The target was an HTH arsR-type domain-containing protein from the Microgenomates group.

Target sequence: MLRQLFVSKVRVKLLKTYFANPDKPRYGRQLSRLLGEQINAIRRELDNLKTIGLLESEKRGNRIYFYLNKDFIHYEALLLLVLKTTGLGKAIIDNQSRLGKVKWVFFSKNFAQNLPGEEEEIDMFLVGEIIMPELSALVVQEEKSRGREINYSVMDEAEFRFRYSGKDPFLTRLLMLPRFTILGNEDHLLN

Starting minibinder sequence: MDDDLTALLAEDDTDENGNPVRYVIFRTDDGRYIAEYASADGSGVNRAVSPRLEFALNFLERVR

Folding the sequences together gives this model.
């Protein structure tokens, strides 16, 4: 999907790289080695992304480091686009029928940004009739890719509706946390 | 060669409205813990999965 939306192969690689670890600054030669692209192509695209305000730069010794500007007006929209087109988010979207009847999928803000959460934080919350072994298989692949363990919760739709209508403290607190909707229509939460 | 999973915790209880509920923790083959909270009143099932037993135990306390 990203390759069809963006003509530049280098730009797609940069978006995926930066949004996989949003807090990590990187320099041109490092990215050239990591991505297997010519240094001049990397520098051109870094400058393009800096010009629009997505990246900022800072000189550290003899290198110029580029890093994501989290105040960029489209930061969360681009993060969500990458989350839905790579990794676990893409895997869930592409395998919905294999997972059962998936109604909603949410990522915590920390999980979306590949940041450690609070000790008891739920990284991913699913609502639906979920075939747990199929979901577990997808989560295991993501754990290998990220190099961390993933805590997740699954609630069937009947339980969700019961708790939502009753203003259950657990669900109320969970839904007040910042999150990214990977799958599902949030307008239907009110219905 | 034993395929049976034995619950580490299994209890019958009642929710705050007096409806019967059951909560269970069991360990998967790959070393994860699944916590299940199930209501018999037709409200369904709520599950959490974690490699940490403490997470599974705390989840059950939070959803009760």
């Amino acid at each position: 999907m990203l390759r069809q939306l963006f003509v530049s192969k280098v730009r797609v690689k940069l978006l995926k790289t930066y949004f996989a670890n949003p807090d990590k600054p990187r320099y041109g030669r490092q990215l050239s080695r990591l991505l297997g692209e010519q240094i001049n192509a990397i520098r051109r695209e870094l400058d393009n992304l800096k010009t629009i305000g997505l990246l900022e730069s800072e000189k550290r010794g003899n290198r110029i480091y580029f890093y994501l500007n989290k105040d960029f007006i489209h930061y969360e929209a681009l993060l969500l686009l990458v989350l839905k087109t790579t990794g676990l988010g893409k895997a869930i979207i592409d395998n919905q029928s294999r997972l059962g009847k998936v109604k909603w999928v949410f990522f915590s803000k920390n999980f979306a940004q590949n940041l450690p959460g609070e000790e008891e934080e739920i990284d991913m919350f699913l609502v639906g009739e979920i075939i747990m072994p199929e979901l577990s298989a997808l989560v295991v692949q993501e754990e290998k890719s990220r190099g961390r363990e993933i805590n997740y919760s699954v609630m069937d739709e009947a339980e969700f509706r019961f708790r939502y209508s009753g203003k259950d403290p657990f669900l109320t607190r969970l839904l007040m946390l910042p999150r990214f909707t990977i799958l599902g229509n949030e307008d239907h939460l009110l219905n | 060669m034993d395929d049976d999973l034995t619950a580490l915790l299994a209890e019958d209880d009642t929710d705050e409205n007096g409806n019967p509920v059951r909560y269970v923790i069991f360990r998967t083959d790959d070393g994860r813990y699944i916590a299940e909270y199930a209501s018999a009143d037709g409200s369904g099932v709520n599950r959490a999965v974690s490699p940490r037993l403490e997470f599974a135990l705390n989840f059950l306390e939070r959803v009760r």

None of these binders was made or assayed, so every structure and binding effect is a computed prediction.

The first candidate carried the binder mutations D30->A/V49->L, and its predicted binding was reduced. In a loop, D30 had only grazed target S136 and V140, and alanine made no lasting contact. On the binder's fourth strand, L49 kept valine's backbone hydrogen bond and packing with target Y152. Binder R52 lost its salt bridge to target E120, but the contacts at the mutated sites offered little explanation.

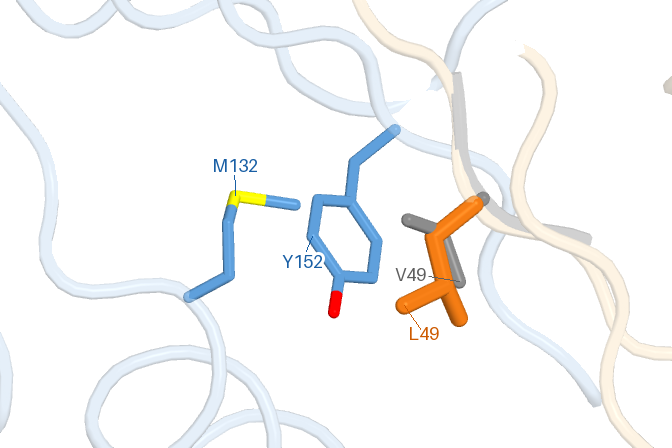
V49->L beside target M132 and Y152, with the old side chain in gray, the new one in orange and the target residues in blue. Throughout, dashed lines are the polar contacts of just the one model drawn; the text goes by what most predictions agree on, which may be fewer bonds.

With R52->E/F55->E, also made on the starting design, predicted binding was greatly reduced. The loop residue R52 had formed salt bridges with target E119 and E120, while F55, on the binder's helix, had rested against target E120 and N151. E52 found no stable partner, E55 lay close to those same glutamates, and the binder adopted a different pose. Attraction to this acidic loop had probably turned into repulsion.

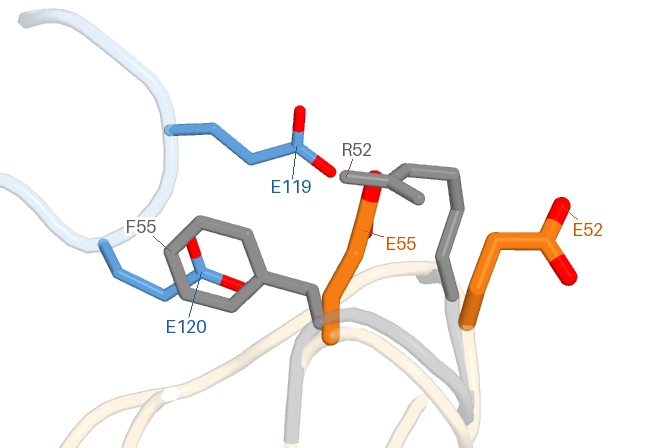
R52->E and F55->E near target E119 and E120, with the old binder laid onto the new pose.

G44->A/V45->L improved predicted binding. Position 44 stayed at the fringe of the interface, just reaching target D156. At strand position 45, leucine kept the backbone pairing with D156, gave up valine's further hydrogen bond to it, and now lay against target E159. A longer aliphatic side chain can cover the methylene groups of a glutamate, which may have helped. Binder N46 also gained a hydrogen bond to the backbone of target V154, and binder F55 reached target I122. Both mutations were carried forward in the best design so far.

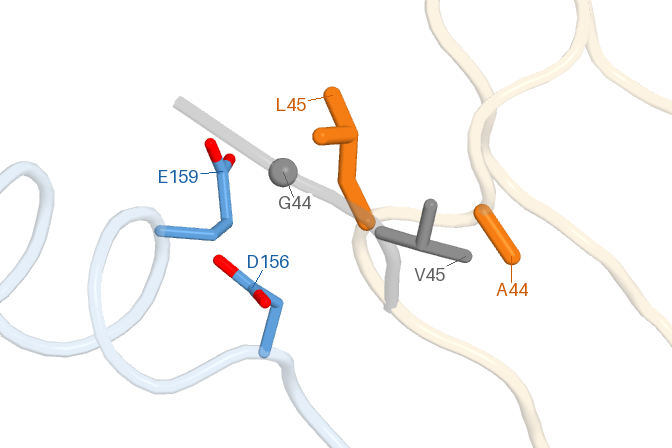
G44->A and V45->L with target D156 and E159.

The next candidate, L45->Y/F55->V, showed sharply reduced predicted binding. Y45 reproduced leucine's contacts with target D156 and E159. In contrast, where F55 had spanned target E120, E121, I122 and N151, valine reached only N151. Binder R52 and R62 also lost their hydrogen bonds to the backbone of the acidic loop, although R62 gained a salt bridge to target E120. The small, branched valine probably left the ring's space unfilled.

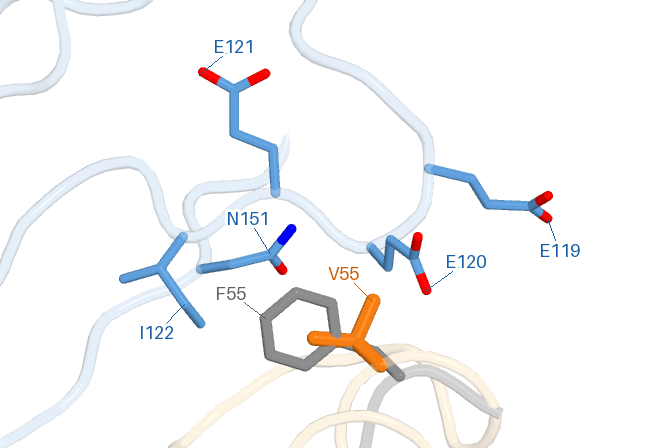
F55->V among target E119, E120, E121, I122 and N151.

When E54->Y/F55->Y was tried, predicted binding was strongly reduced. Y54 replaced a negative charge near target E119 with a packing contact, in principle a favorable exchange. Y55 hydrogen-bonded to the backbone of target E121 but no longer touched I122, and binder R52 traded its polar bonds to target E119 for a salt bridge with target E149. The added hydroxyl may have displaced the ring at 55, though Y54 could also have disturbed the arginine.

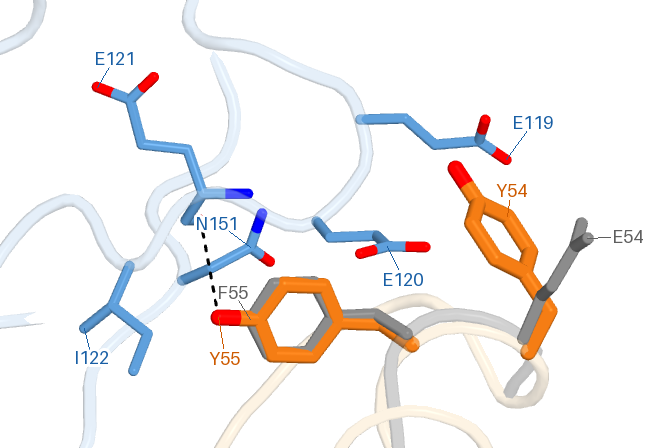
E54->Y and F55->Y beside target E119 to I122 and N151.

The mutations P51->V/V63->I gave improved predicted binding. V51 lay against target E149 as proline had, and I63 preserved both the backbone hydrogen bond to target R163 and the contact with target F170. The visible gain came elsewhere, as binder F59 reached target I122. The helix may have settled more snugly, but neither mutation could be credited alone. This candidate became the best design so far.

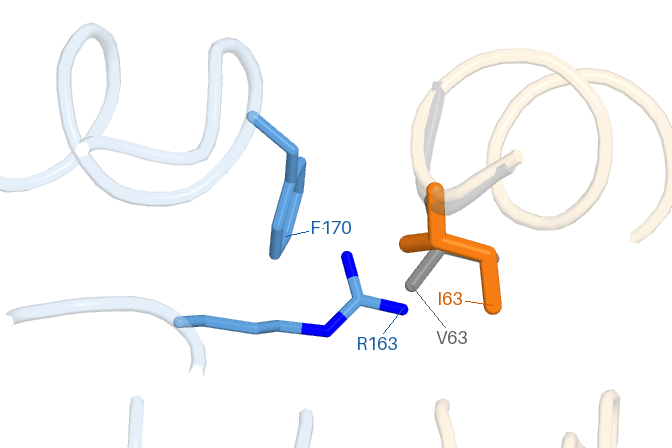
V63->I with target R163 and F170.

A48->F/V49->Y placed neighboring aromatic rings on the fourth strand, and predicted binding was reduced. A48 had sat against target S153, whereas phenylalanine met I122, N151 and Y152. Y49 kept its pairing with Y152 and reached target M132, which binder R47 ceased to touch. Binder R52 lost its salt bridge and hydrogen bond to target E119. The rings appeared to win their contacts at the expense of existing ones.

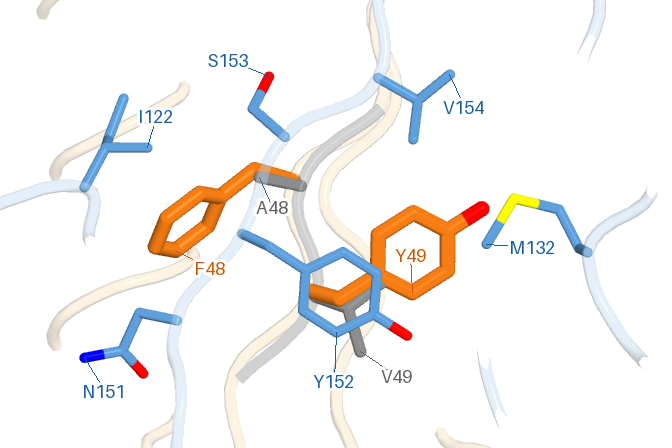
A48->F and V49->Y among target I122, M132 and N151 to V154.

After E16->A/V51->R, predicted binding was essentially unchanged. Binder E16 had only brushed target F162, so alanine had little to lose. R51 stayed against target E149 and added a salt bridge to target E143. Surface ion pairs often yield little because both charges are already well hydrated, which may have applied here. Neither mutation was kept.

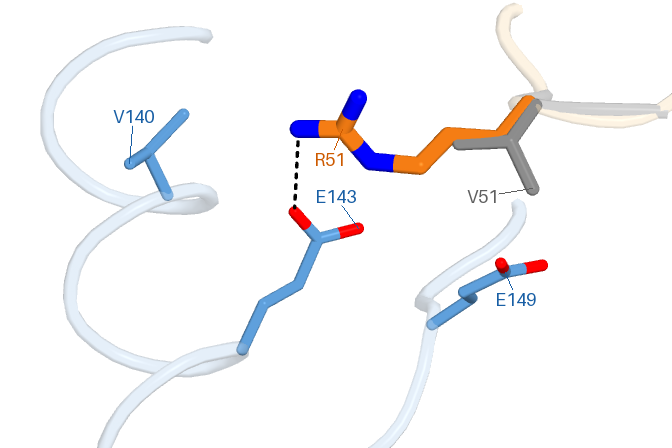
V51->R near target V140, E143 and E149.

For F55->Y/N58->E, predicted binding was greatly reduced. Tyrosine again bonded to the backbone of target E121 and left I122, and this time binder F59 lost I122 as well. N58 had hydrogen-bonded to target E120, whereas glutamate put a like charge beside it. An amide can donate a hydrogen bond to a carboxylate and another carboxylate cannot, so repulsion and poorer packing may both have contributed.

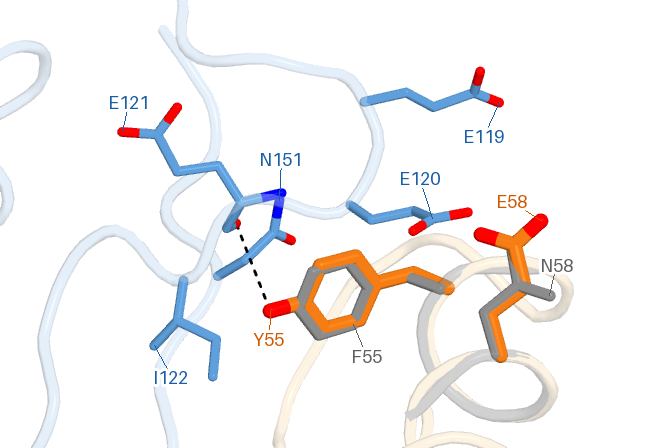
F55->Y and N58->E with target E119 to I122 and N151.

Combining N46->V/F55->L reduced predicted binding by a wide margin. V46 remained against target M155 but could not make asparagine's hydrogen bonds to target S153 and the V154 backbone. L55 merely skimmed target E119 and N151, abandoning the ring's contacts with E120 and I122, and binder R52 lost its bond to the E119 backbone. Hydrophobicity alone seemed insufficient at 55, although this candidate could not separate the two mutations.

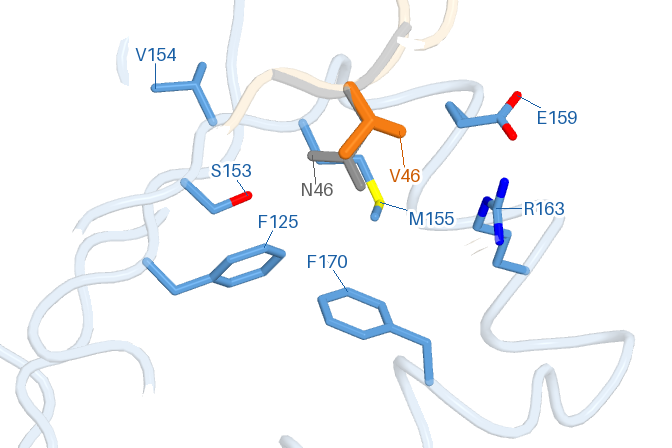
N46->V with target residues including S153, V154 and M155.

N46->V/R47->I left predicted binding about the same. Valine again lacked the hydrogen bonds of N46, while I47 retained arginine's contact with target M132 and its main-chain bonds to target S153 and V154. Nearby, binder A44 took over from L45 against target E159. The tolerance of V46 here suggested that F55->L had caused most of the preceding loss. The best design so far stayed as it was.

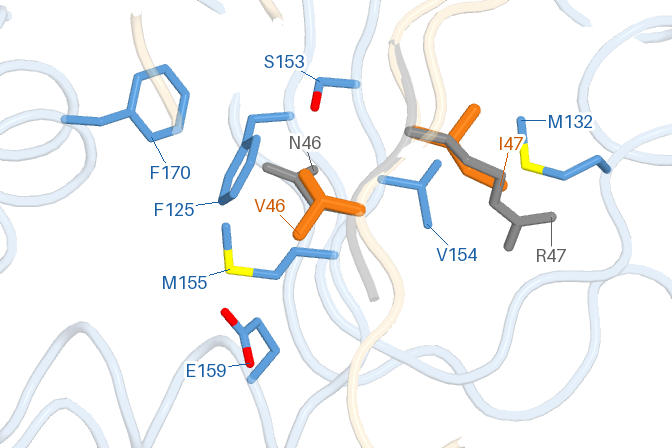
N46->V and R47->I with target residues including M132, S153, V154 and M155.

In the candidate bearing L45->F/F55->M, predicted binding was severely reduced. L45 had lain against target E159, and F55 against target E120, I122 and N151, but the mutant could not be placed reliably on the target. There were therefore no new contacts to interpret. Flexible methionine may have been a poor substitute for the flat ring, though an effect of F45 could not be excluded.

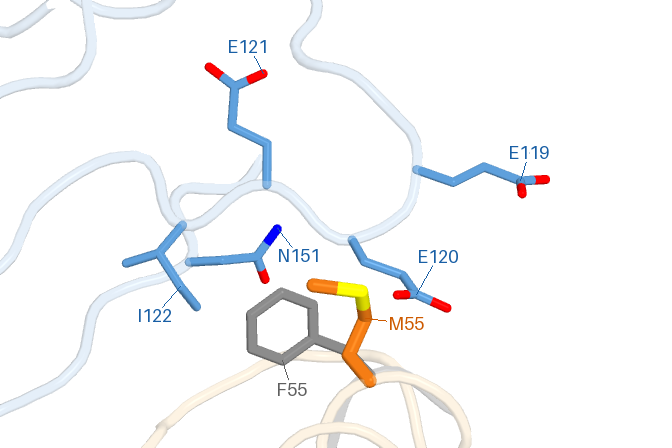
F55->M with target E119 to I122 and N151.

R47->W/A48->H led to much reduced predicted binding. Tryptophan extended arginine's contact with target M132 to I130, Y152 and V154. Histidine kept alanine's contact with target S153, reached I122 and bonded to the Y152 backbone. Meanwhile, binder S50 lost its hydrogen bond to target N151, binder F55 came away from that residue, and binder R52 lost its bond to the target E119 backbone. Extra bulk on the strand plausibly shifted the adjoining loop and helix.

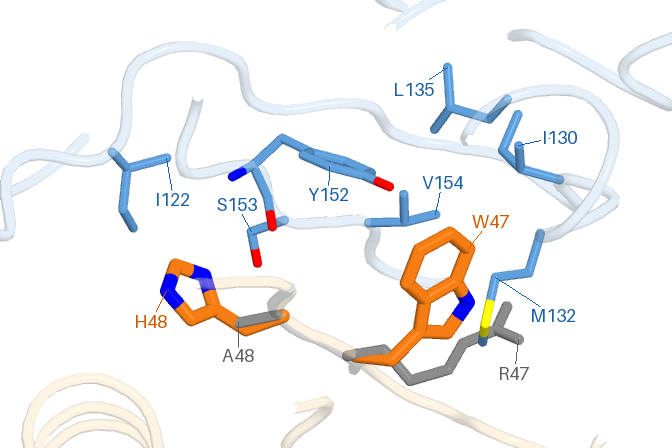
R47->W and A48->H among target I122, I130, M132 and Y152 to V154.

With Y37->L/R47->I, predicted binding showed no appreciable change, and the pair was not retained. Position 37, on the binder's third strand, made only glancing contact with target E159 and R163 as either residue. I47 again preserved the backbone bonds and the contact with target M132, suggesting that this position did not need a charge. Binder N46 lost its bond to target V154, and binder A48 its contact with target S153, at no evident cost.

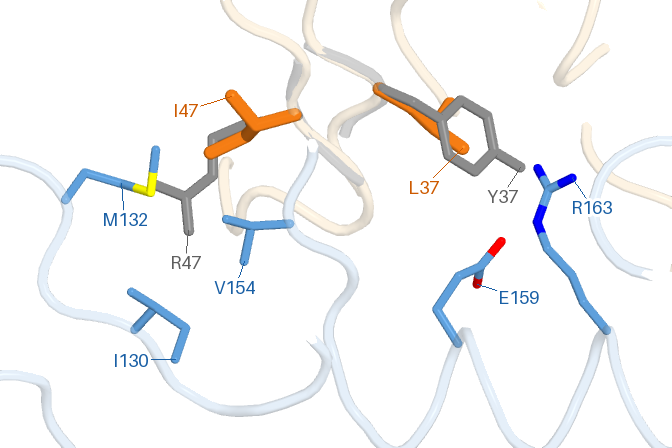
Y37->L and R47->I with target I130, M132, V154, E159 and R163.

Introducing N17->Q/R62->Y reduced predicted binding. Q17 settled against target F162, which asparagine had scarcely reached. Y62 lay against target E120 and hydrogen-bonded to it, replacing arginine's bond to that residue's backbone. Binder F59 lost target I122, and binder N46 its bond to target V154. Removing a positive charge beside the acidic loop was a possible cause, though it was not tested alone.

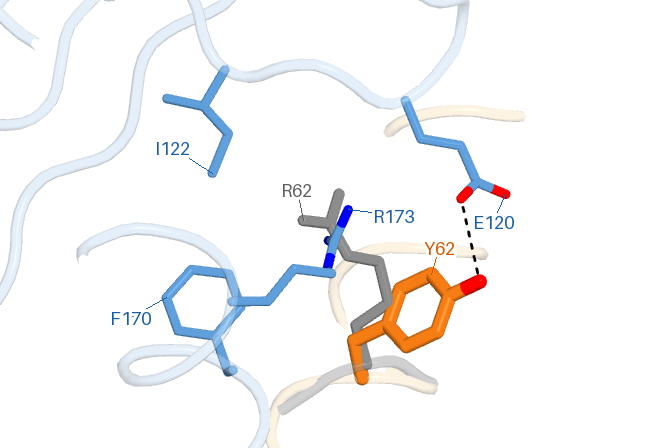
R62->Y near target E120, I122, F170 and R173.

The candidate with R47->W/S50->A had reduced predicted binding. Tryptophan kept the backbone bonds and spread from target M132 onto Y152 and V154, but alanine lacked the hydroxyl through which S50 had bonded to target N151. Binder R52 also lost its bond to the target E119 backbone. These bonds were missing from both W47 candidates, so the wider packing apparently did not compensate for them.

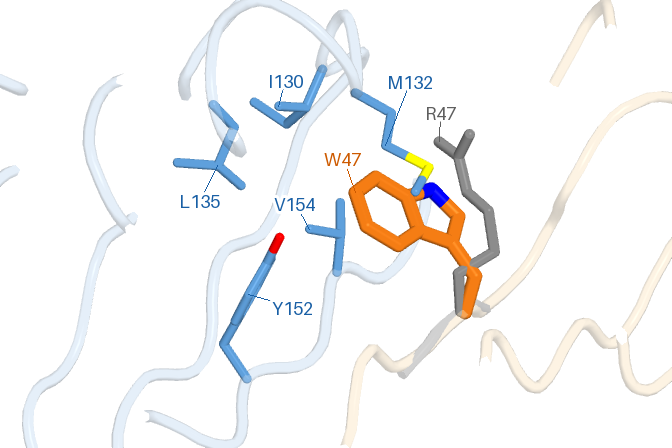
R47->W among target I130, M132, L135, Y152 and V154.

The best design overall carried G44->A/V45->L/P51->V/V63->I, with a confidently modelled interface and predicted binding greatly improved over the start.

Final minibinder sequence: MDDDLTALLAEDDTDENGNPVRYVIFRTDDGRYIAEYASADGSALNRAVSVRLEFALNFLERIR

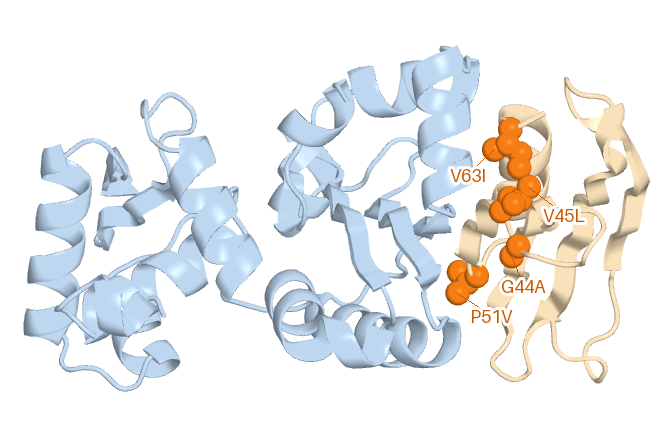
The final complex, with the target in pale blue, the binder in pale orange and the side chains changed by G44->A/V45->L/P51->V/V63->I as orange spheres.

The predictions favored a binder that paired a strand with the target's Y152 to D156 segment, through the backbone of binder positions 45, 47 and 49. Side chains of modest bulk suited this strand: leucine at 45 beside alanine at 44, alanine at 48, valine at 49, and serine at 50 to bond with target N151. Position 46 accepted asparagine or valine, and 47 arginine or isoleucine. Around the strand, the favored design set binder V51 against target E149 and paired binder R32 with target E143.

On the helix, the predictions most clearly favored phenylalanine at 55, against target E120, I122 and N151. Every candidate that replaced it, whether with glutamate, valine, tyrosine, leucine or methionine, had greatly reduced predicted binding, although each also carried a second mutation. Hydrophobic F59 and I63 of the binder covered target F170, while binder R52, N58 and R62 offered positive charge or hydrogen-bond donors to target E119 and E120.

The changes to avoid, by these predictions, were replacing F55, placing acidic side chains opposite that acidic loop, and adding rings at binder positions 47 to 49, where new contacts repeatedly came with a weaker modelled hold on target E119.